User: The target is DNA polymerase subunit beta from Mucilaginibacter, possibly one domain of it.
Target sequence: MLQDSPIFQSQEFINLCEVHKIKELYAFGSLAKGTATDDSDVDLIVELYETDPVFKGKLLLSLYSKLESYFKKKVDLLTFDSIKNPILEEYIGTSKQIVYARELQES
Starting nanobody, numbered sequentially: QVQLQESGGGLVQAGGSLRLSCAVSGISSPPEYAYWYRQAPGKQRELVAIIDSNGNTDYADSAKGRFTISRDNTKNTVYLQMDNLKPEDTAVYYCNAMYRGRPYWGQGTQVTVSS

Reply: None of these binders has been made or tested, so every structure and binding effect is a prediction.

User: What does Tyr33Asp do in the nanobody's CDR1?

Reply: Computed binding goes down sharply. Tyr33 lies against target Gly57 and Leu60 and hydrogen-bonds to the Pro53 backbone. The mutant has no reliable pose, but a short, charged aspartate probably covers this nonpolar helix surface poorly.

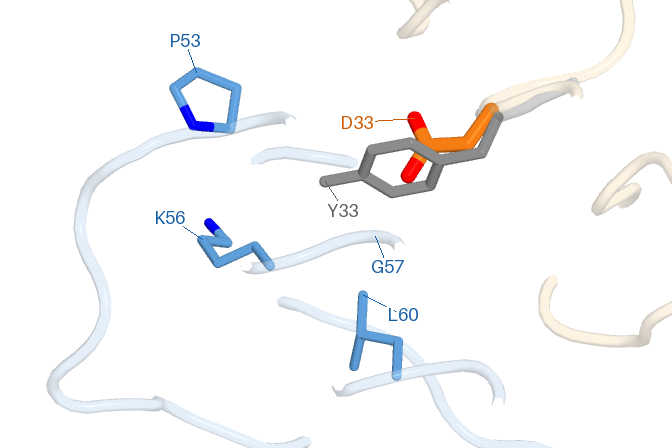
Tyr33Asp overlaid on the parent pose, with the old side chain gray, the new one orange, and target Pro53, Lys56, Gly57 and Leu60 blue. The close-ups each come from a single predicted structure, whose polar contacts are dashed; some don't hold up in repeat predictions, and the text doesn't count them.

User: And Pro103Tyr, in CDR3?

Reply: Again computed binding falls steeply. Pro103 rests on target Leu61 and Tyr64. The mutant cannot be placed with confidence; tyrosine may be too bulky, or the loop may need proline's rigidity.

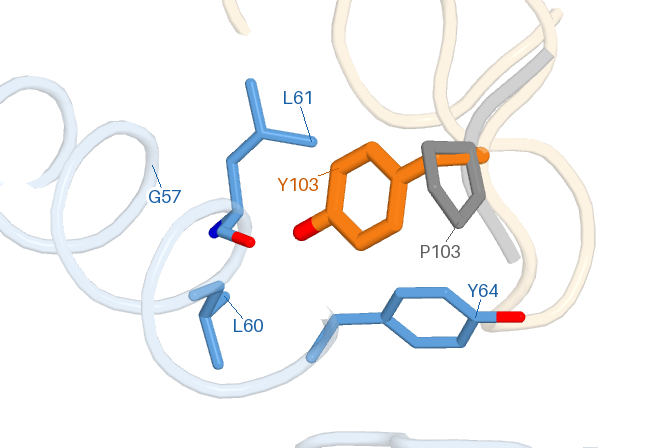
Pro103Tyr overlaid on the parent pose, beside target Leu60, Leu61 and Tyr64.

User: What about Asn56Leu in CDR2?

Reply: Computed binding holds steady. Either side chain only grazes target Pro53 and Val54, so leucine presumably has little to bury. Asn56 stays.

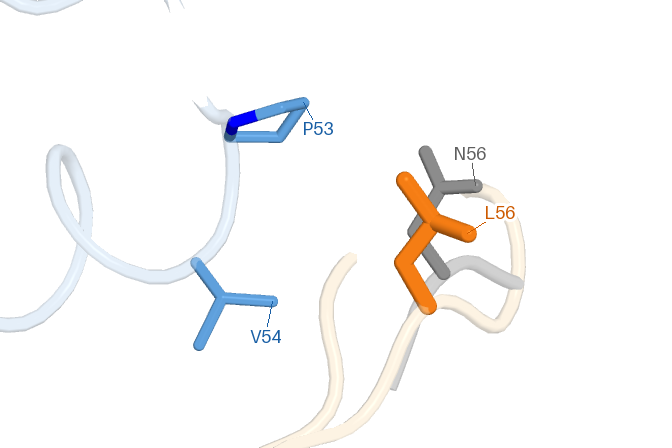
Asn56Leu near target Pro53 and Val54.

User: How does Ile50Asn, also in CDR2, fare?

Reply: It sends computed binding far down. Ile50 sits against target Val54 and Gly57. The mutant's pose is uncertain, but a polar amide is likely a poor substitute at this hydrophobic contact.

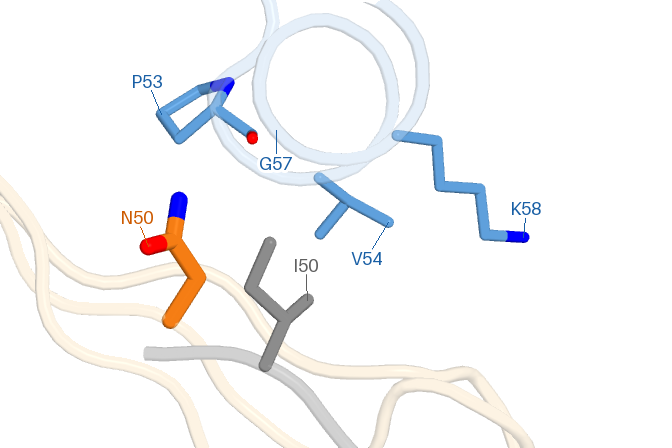
Ile50Asn with target Pro53, Val54, Gly57 and Lys58.

User: What happens with Tyr35Leu in CDR1?

Reply: Computed binding goes down. Tyr35 covers target Gly57 and Leu61 and hydrogen-bonds to the Gly57 backbone. No dependable pose emerges for leucine, which lacks both the ring's reach and its hydroxyl; either loss could matter.

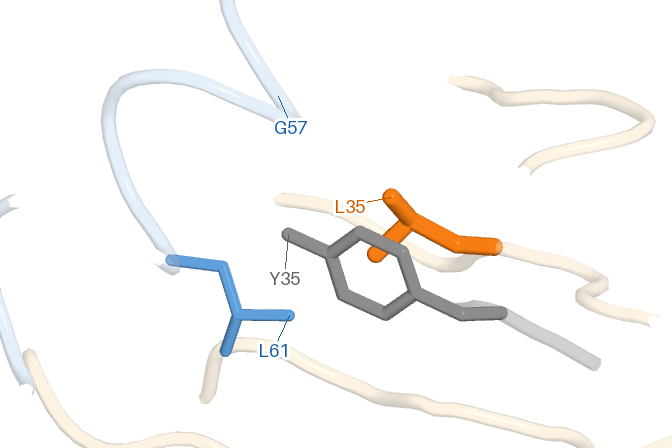
Tyr35Leu beside target Gly57 and Leu61.

User: And Glu32Gln, in the same loop?

Reply: Computed binding goes up. Glu32 leans on target Ser82, whereas Gln32 hydrogen-bonds to Thr79. The amide can donate a hydrogen bond, and shedding a negative charge near target Asp81 may also help. This mutant becomes the parent sequence.

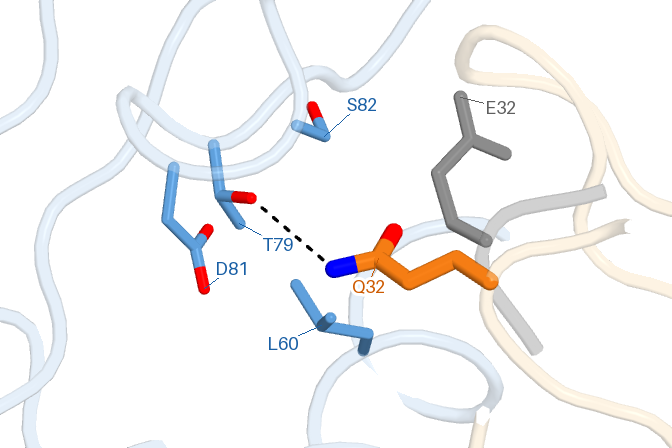
Glu32Gln with target Thr79, Asp81 and Ser82.

User: What does Thr57His do in CDR2?

Reply: It raises computed binding, and His57 joins Gln32 in the parent sequence. Both threonine and histidine merely brush target Val54, so the contacts do not explain the gain.

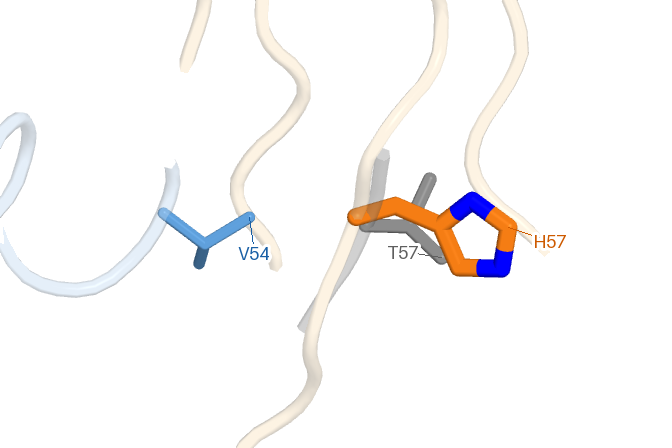
Thr57His near target Val54.

User: How about Gly101Ala in CDR3?

Reply: There is a large drop in computed binding. Gly101 makes a backbone-to-backbone hydrogen bond with Leu77, on a target strand. Alanine keeps it and adds packing against target Asp76, Leu77 and Leu78, so lost contacts are not the explanation. The methyl may crowd the strand, or the loop may need a backbone shape that favors glycine.

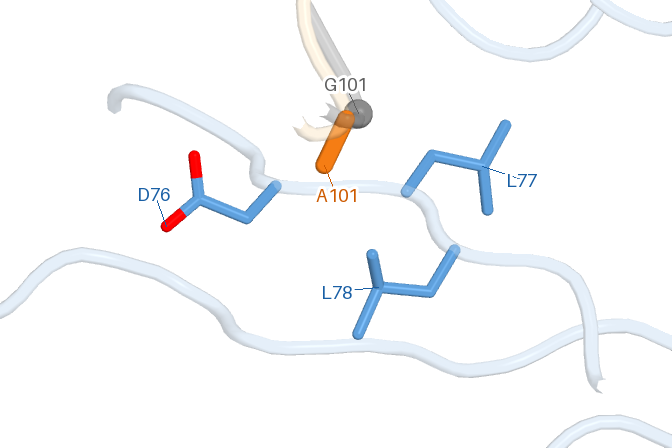
Gly101Ala beside target Asp76, Leu77 and Leu78.

User: And Gly101Arg?

Reply: Computed binding goes down heavily, with no trustworthy pose. Arginine could in principle pair with target Asp76, but the close backbone approach to Leu77 seems to leave no room for it.

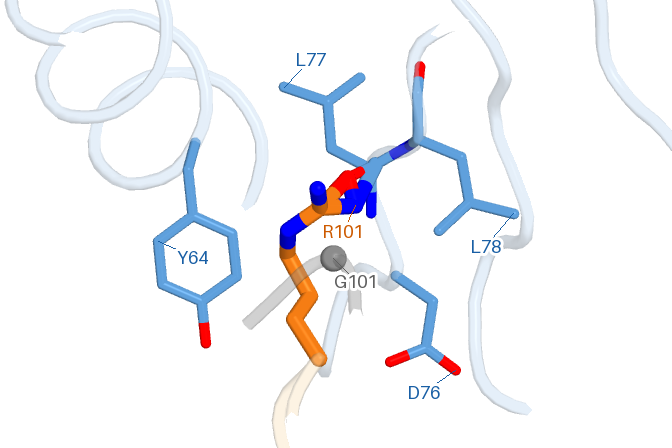
Gly101Arg with target Tyr64, Asp76, Leu77 and Leu78.

User: What comes of Met98Tyr in CDR3?

Reply: Computed binding rises. Met98 touches target Leu60 and Leu61. Tyr98 keeps Leu60, trades Leu61 for Tyr64, and hydrogen-bonds to the target's Leu77 backbone. An aromatic ring plausibly fits this space between helix and strand better. The parent sequence now carries Tyr98 too.

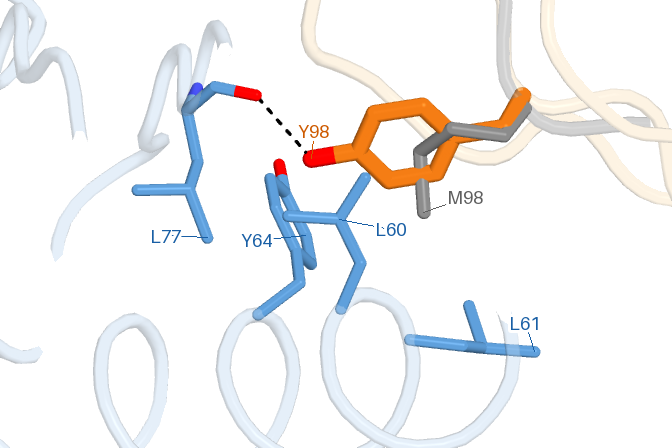
Met98Tyr among target Leu60, Leu61, Tyr64 and Leu77.

User: What about Arg102Asn, further along that loop?

Reply: Computed binding goes down a long way. Arg102 forms salt bridges with target Asp41 and Asp76, lies against Tyr64 and hydrogen-bonds to the Val75 backbone, despite the like charge of nearby Lys74. The mutant's placement is unresolved, but short, neutral asparagine cannot supply those salt bridges, which probably explains much of the loss.

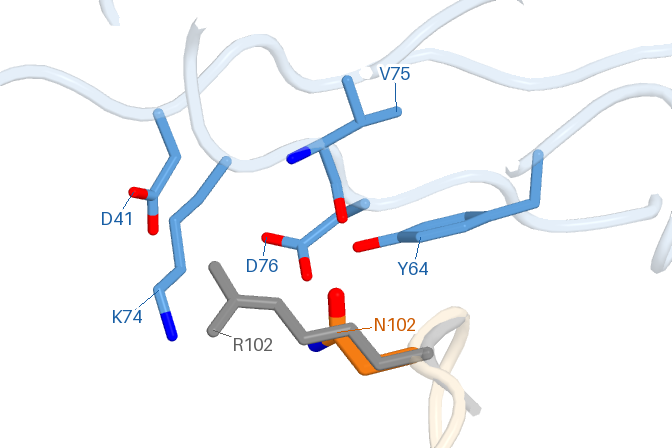
Arg102Asn overlaid on the parent pose, with target Asp41, Tyr64, Lys74, Val75 and Asp76.

User: How does Tyr33Phe compare with the parent sequence?

Reply: Computed binding is essentially unchanged. Tyr33 now hydrogen-bonds to the backbone of target Pro53 and Gly57, and packs against both and Leu60. Phenylalanine loses the bonds and the Pro53 contact but still covers Gly57 and Leu60, suggesting that the ring matters more than the hydroxyl. Tyr33 is retained.

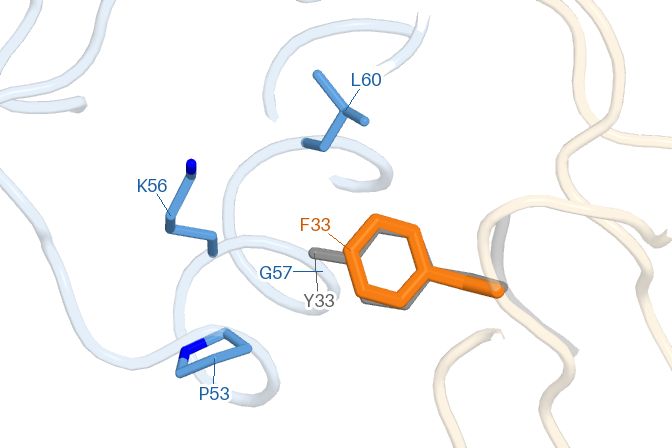
Tyr33Phe with target Pro53, Lys56, Gly57 and Leu60.

User: And Pro103Phe?

Reply: A steep fall in computed binding follows. Phenylalanine adds target Leu60 to proline's contacts with Leu61 and Tyr64, and binder Asp58 gains packing against target Lys58. However, binder Gln32 loses its bond to Thr79, Ile50 leaves Val54, and Tyr98 leaves Tyr64. A large ring here seems to disturb the wider interface, consistent with the tyrosine mutant.

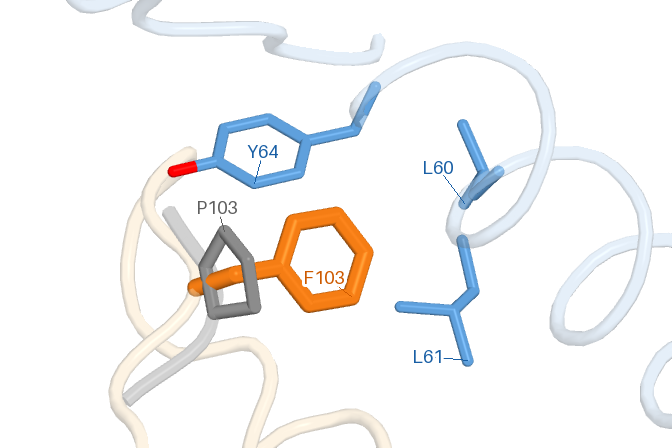
Pro103Phe beside target Leu60, Leu61 and Tyr64.

User: What does Tyr98Phe do?

Reply: It leaves computed binding about level. Phenylalanine keeps the contact with target Tyr64 but loses Leu60 and the hydrogen bond to Leu77. The earlier gain over methionine therefore probably owes more to the ring than to that bond. The parent sequence keeps Tyr98.

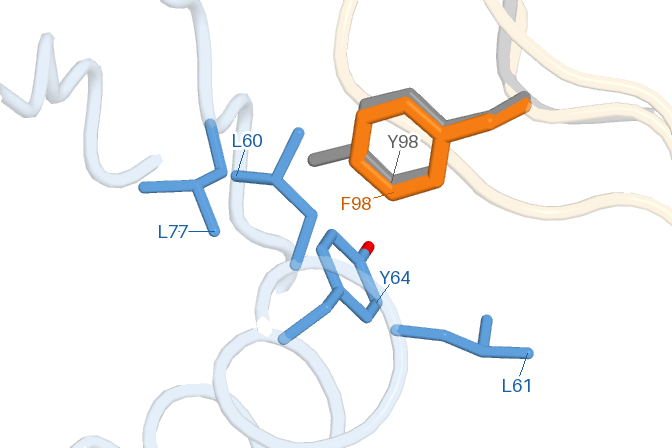
Tyr98Phe among target Leu60, Leu61, Tyr64 and Leu77.

User: What about Arg100Phe in CDR3?

Reply: Computed binding hardly moves. Both residues only skim target Asp76 and Leu78, so neither charge nor ring appears to count for much. Arg100 remains.

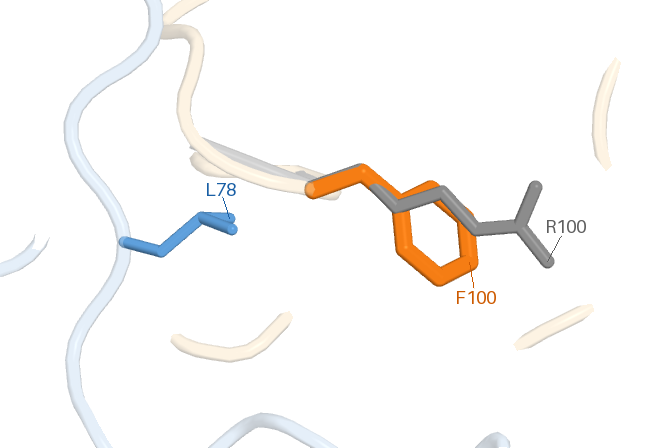
Arg100Phe near target Leu78.

User: And Tyr33Trp?

Reply: Computed binding stays much the same. On the target, tryptophan keeps the Pro53 backbone bond and the packing on Gly57 and Leu60. It gains Lys56 but gives up the Gly57 bond and Pro53 packing. This flat patch apparently accepts any of the three aromatics, and Tyr33 stays.

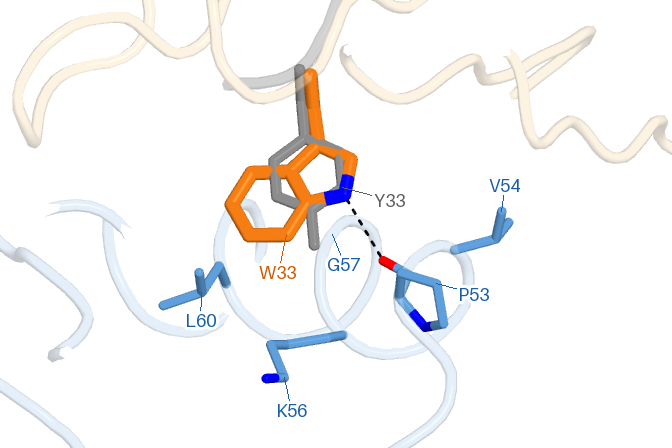
Tyr33Trp with target Pro53, Val54, Lys56, Gly57 and Leu60.

User: What happens with Gly101Ile?

Reply: Computed binding goes down sharply, and the pose is unreliable. Branched isoleucine probably obstructs the backbone pairing that glycine makes with target Leu77, in keeping with the alanine and arginine results.

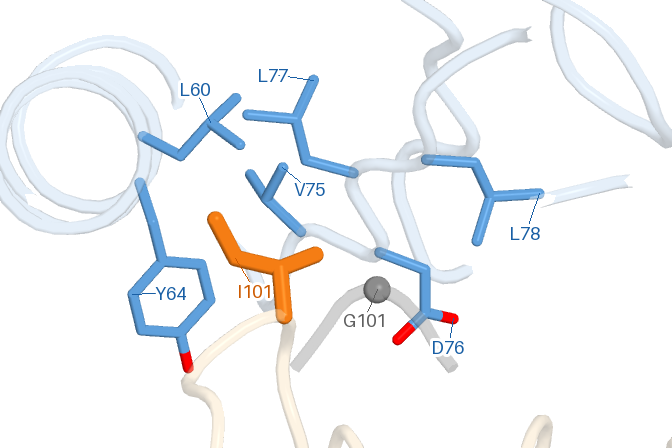
Gly101Ile with target Tyr64, Val75, Asp76, Leu77 and Leu78.

User: Which design comes out best overall?

Reply: The one combining Glu32Gln, Thr57His and Met98Tyr. Its computed binding is far above that of the starting nanobody, and its interface is confidently predicted.
Final sequence: QVQLQESGGGLVQAGGSLRLSCAVSGISSPPQYAYWYRQAPGKQRELVAIIDSNGNHDYADSAKGRFTISRDNTKNTVYLQMDNLKPEDTAVYYCNAYYRGRPYWGQGTQVTVSS

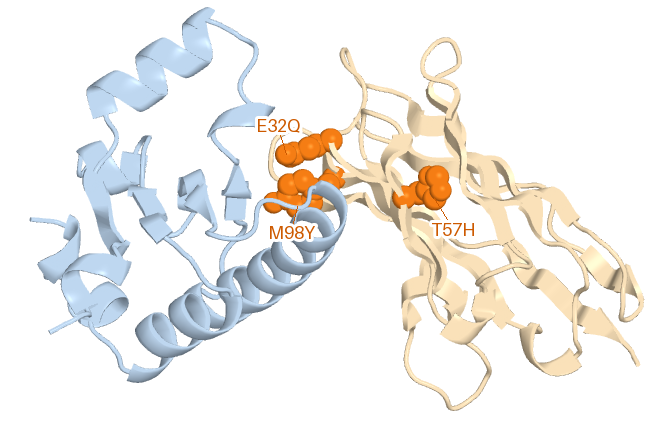
The whole final complex, with the target pale blue, the binder pale orange and the mutated side chains as orange spheres.

User: So what does this target want from a binder?

Reply: The predictions favor nonpolar cover for the target helix around Val54, Gly57, Leu60, Leu61 and Tyr64. That means aromatic rings at binder positions 33 and 98, where the hydroxyls seem dispensable, along with Tyr35, hydrophobic Ile50 and compact Pro103. Binder Tyr37, Leu47 and Asp58 also meet this helix, Asp58 through a salt bridge to target Lys58, though none was varied.

At the target strand, the predictions favor binder Gly101 for backbone pairing with Leu77, and long, positive Arg102 for Asp41 and Asp76. Neutral Gln32 is preferred to glutamate near target Thr79. Binder His57 helps for unclear reasons, while the mutations at peripheral positions 56 and 100 make little difference.

The changes to avoid, by these predictions, are a side chain at binder position 101, a bulky ring at 103, small polar residues at 33, 50 or 102, and leucine at 35. Extra contacts alone, as Ala101 shows, do not ensure higher computed binding.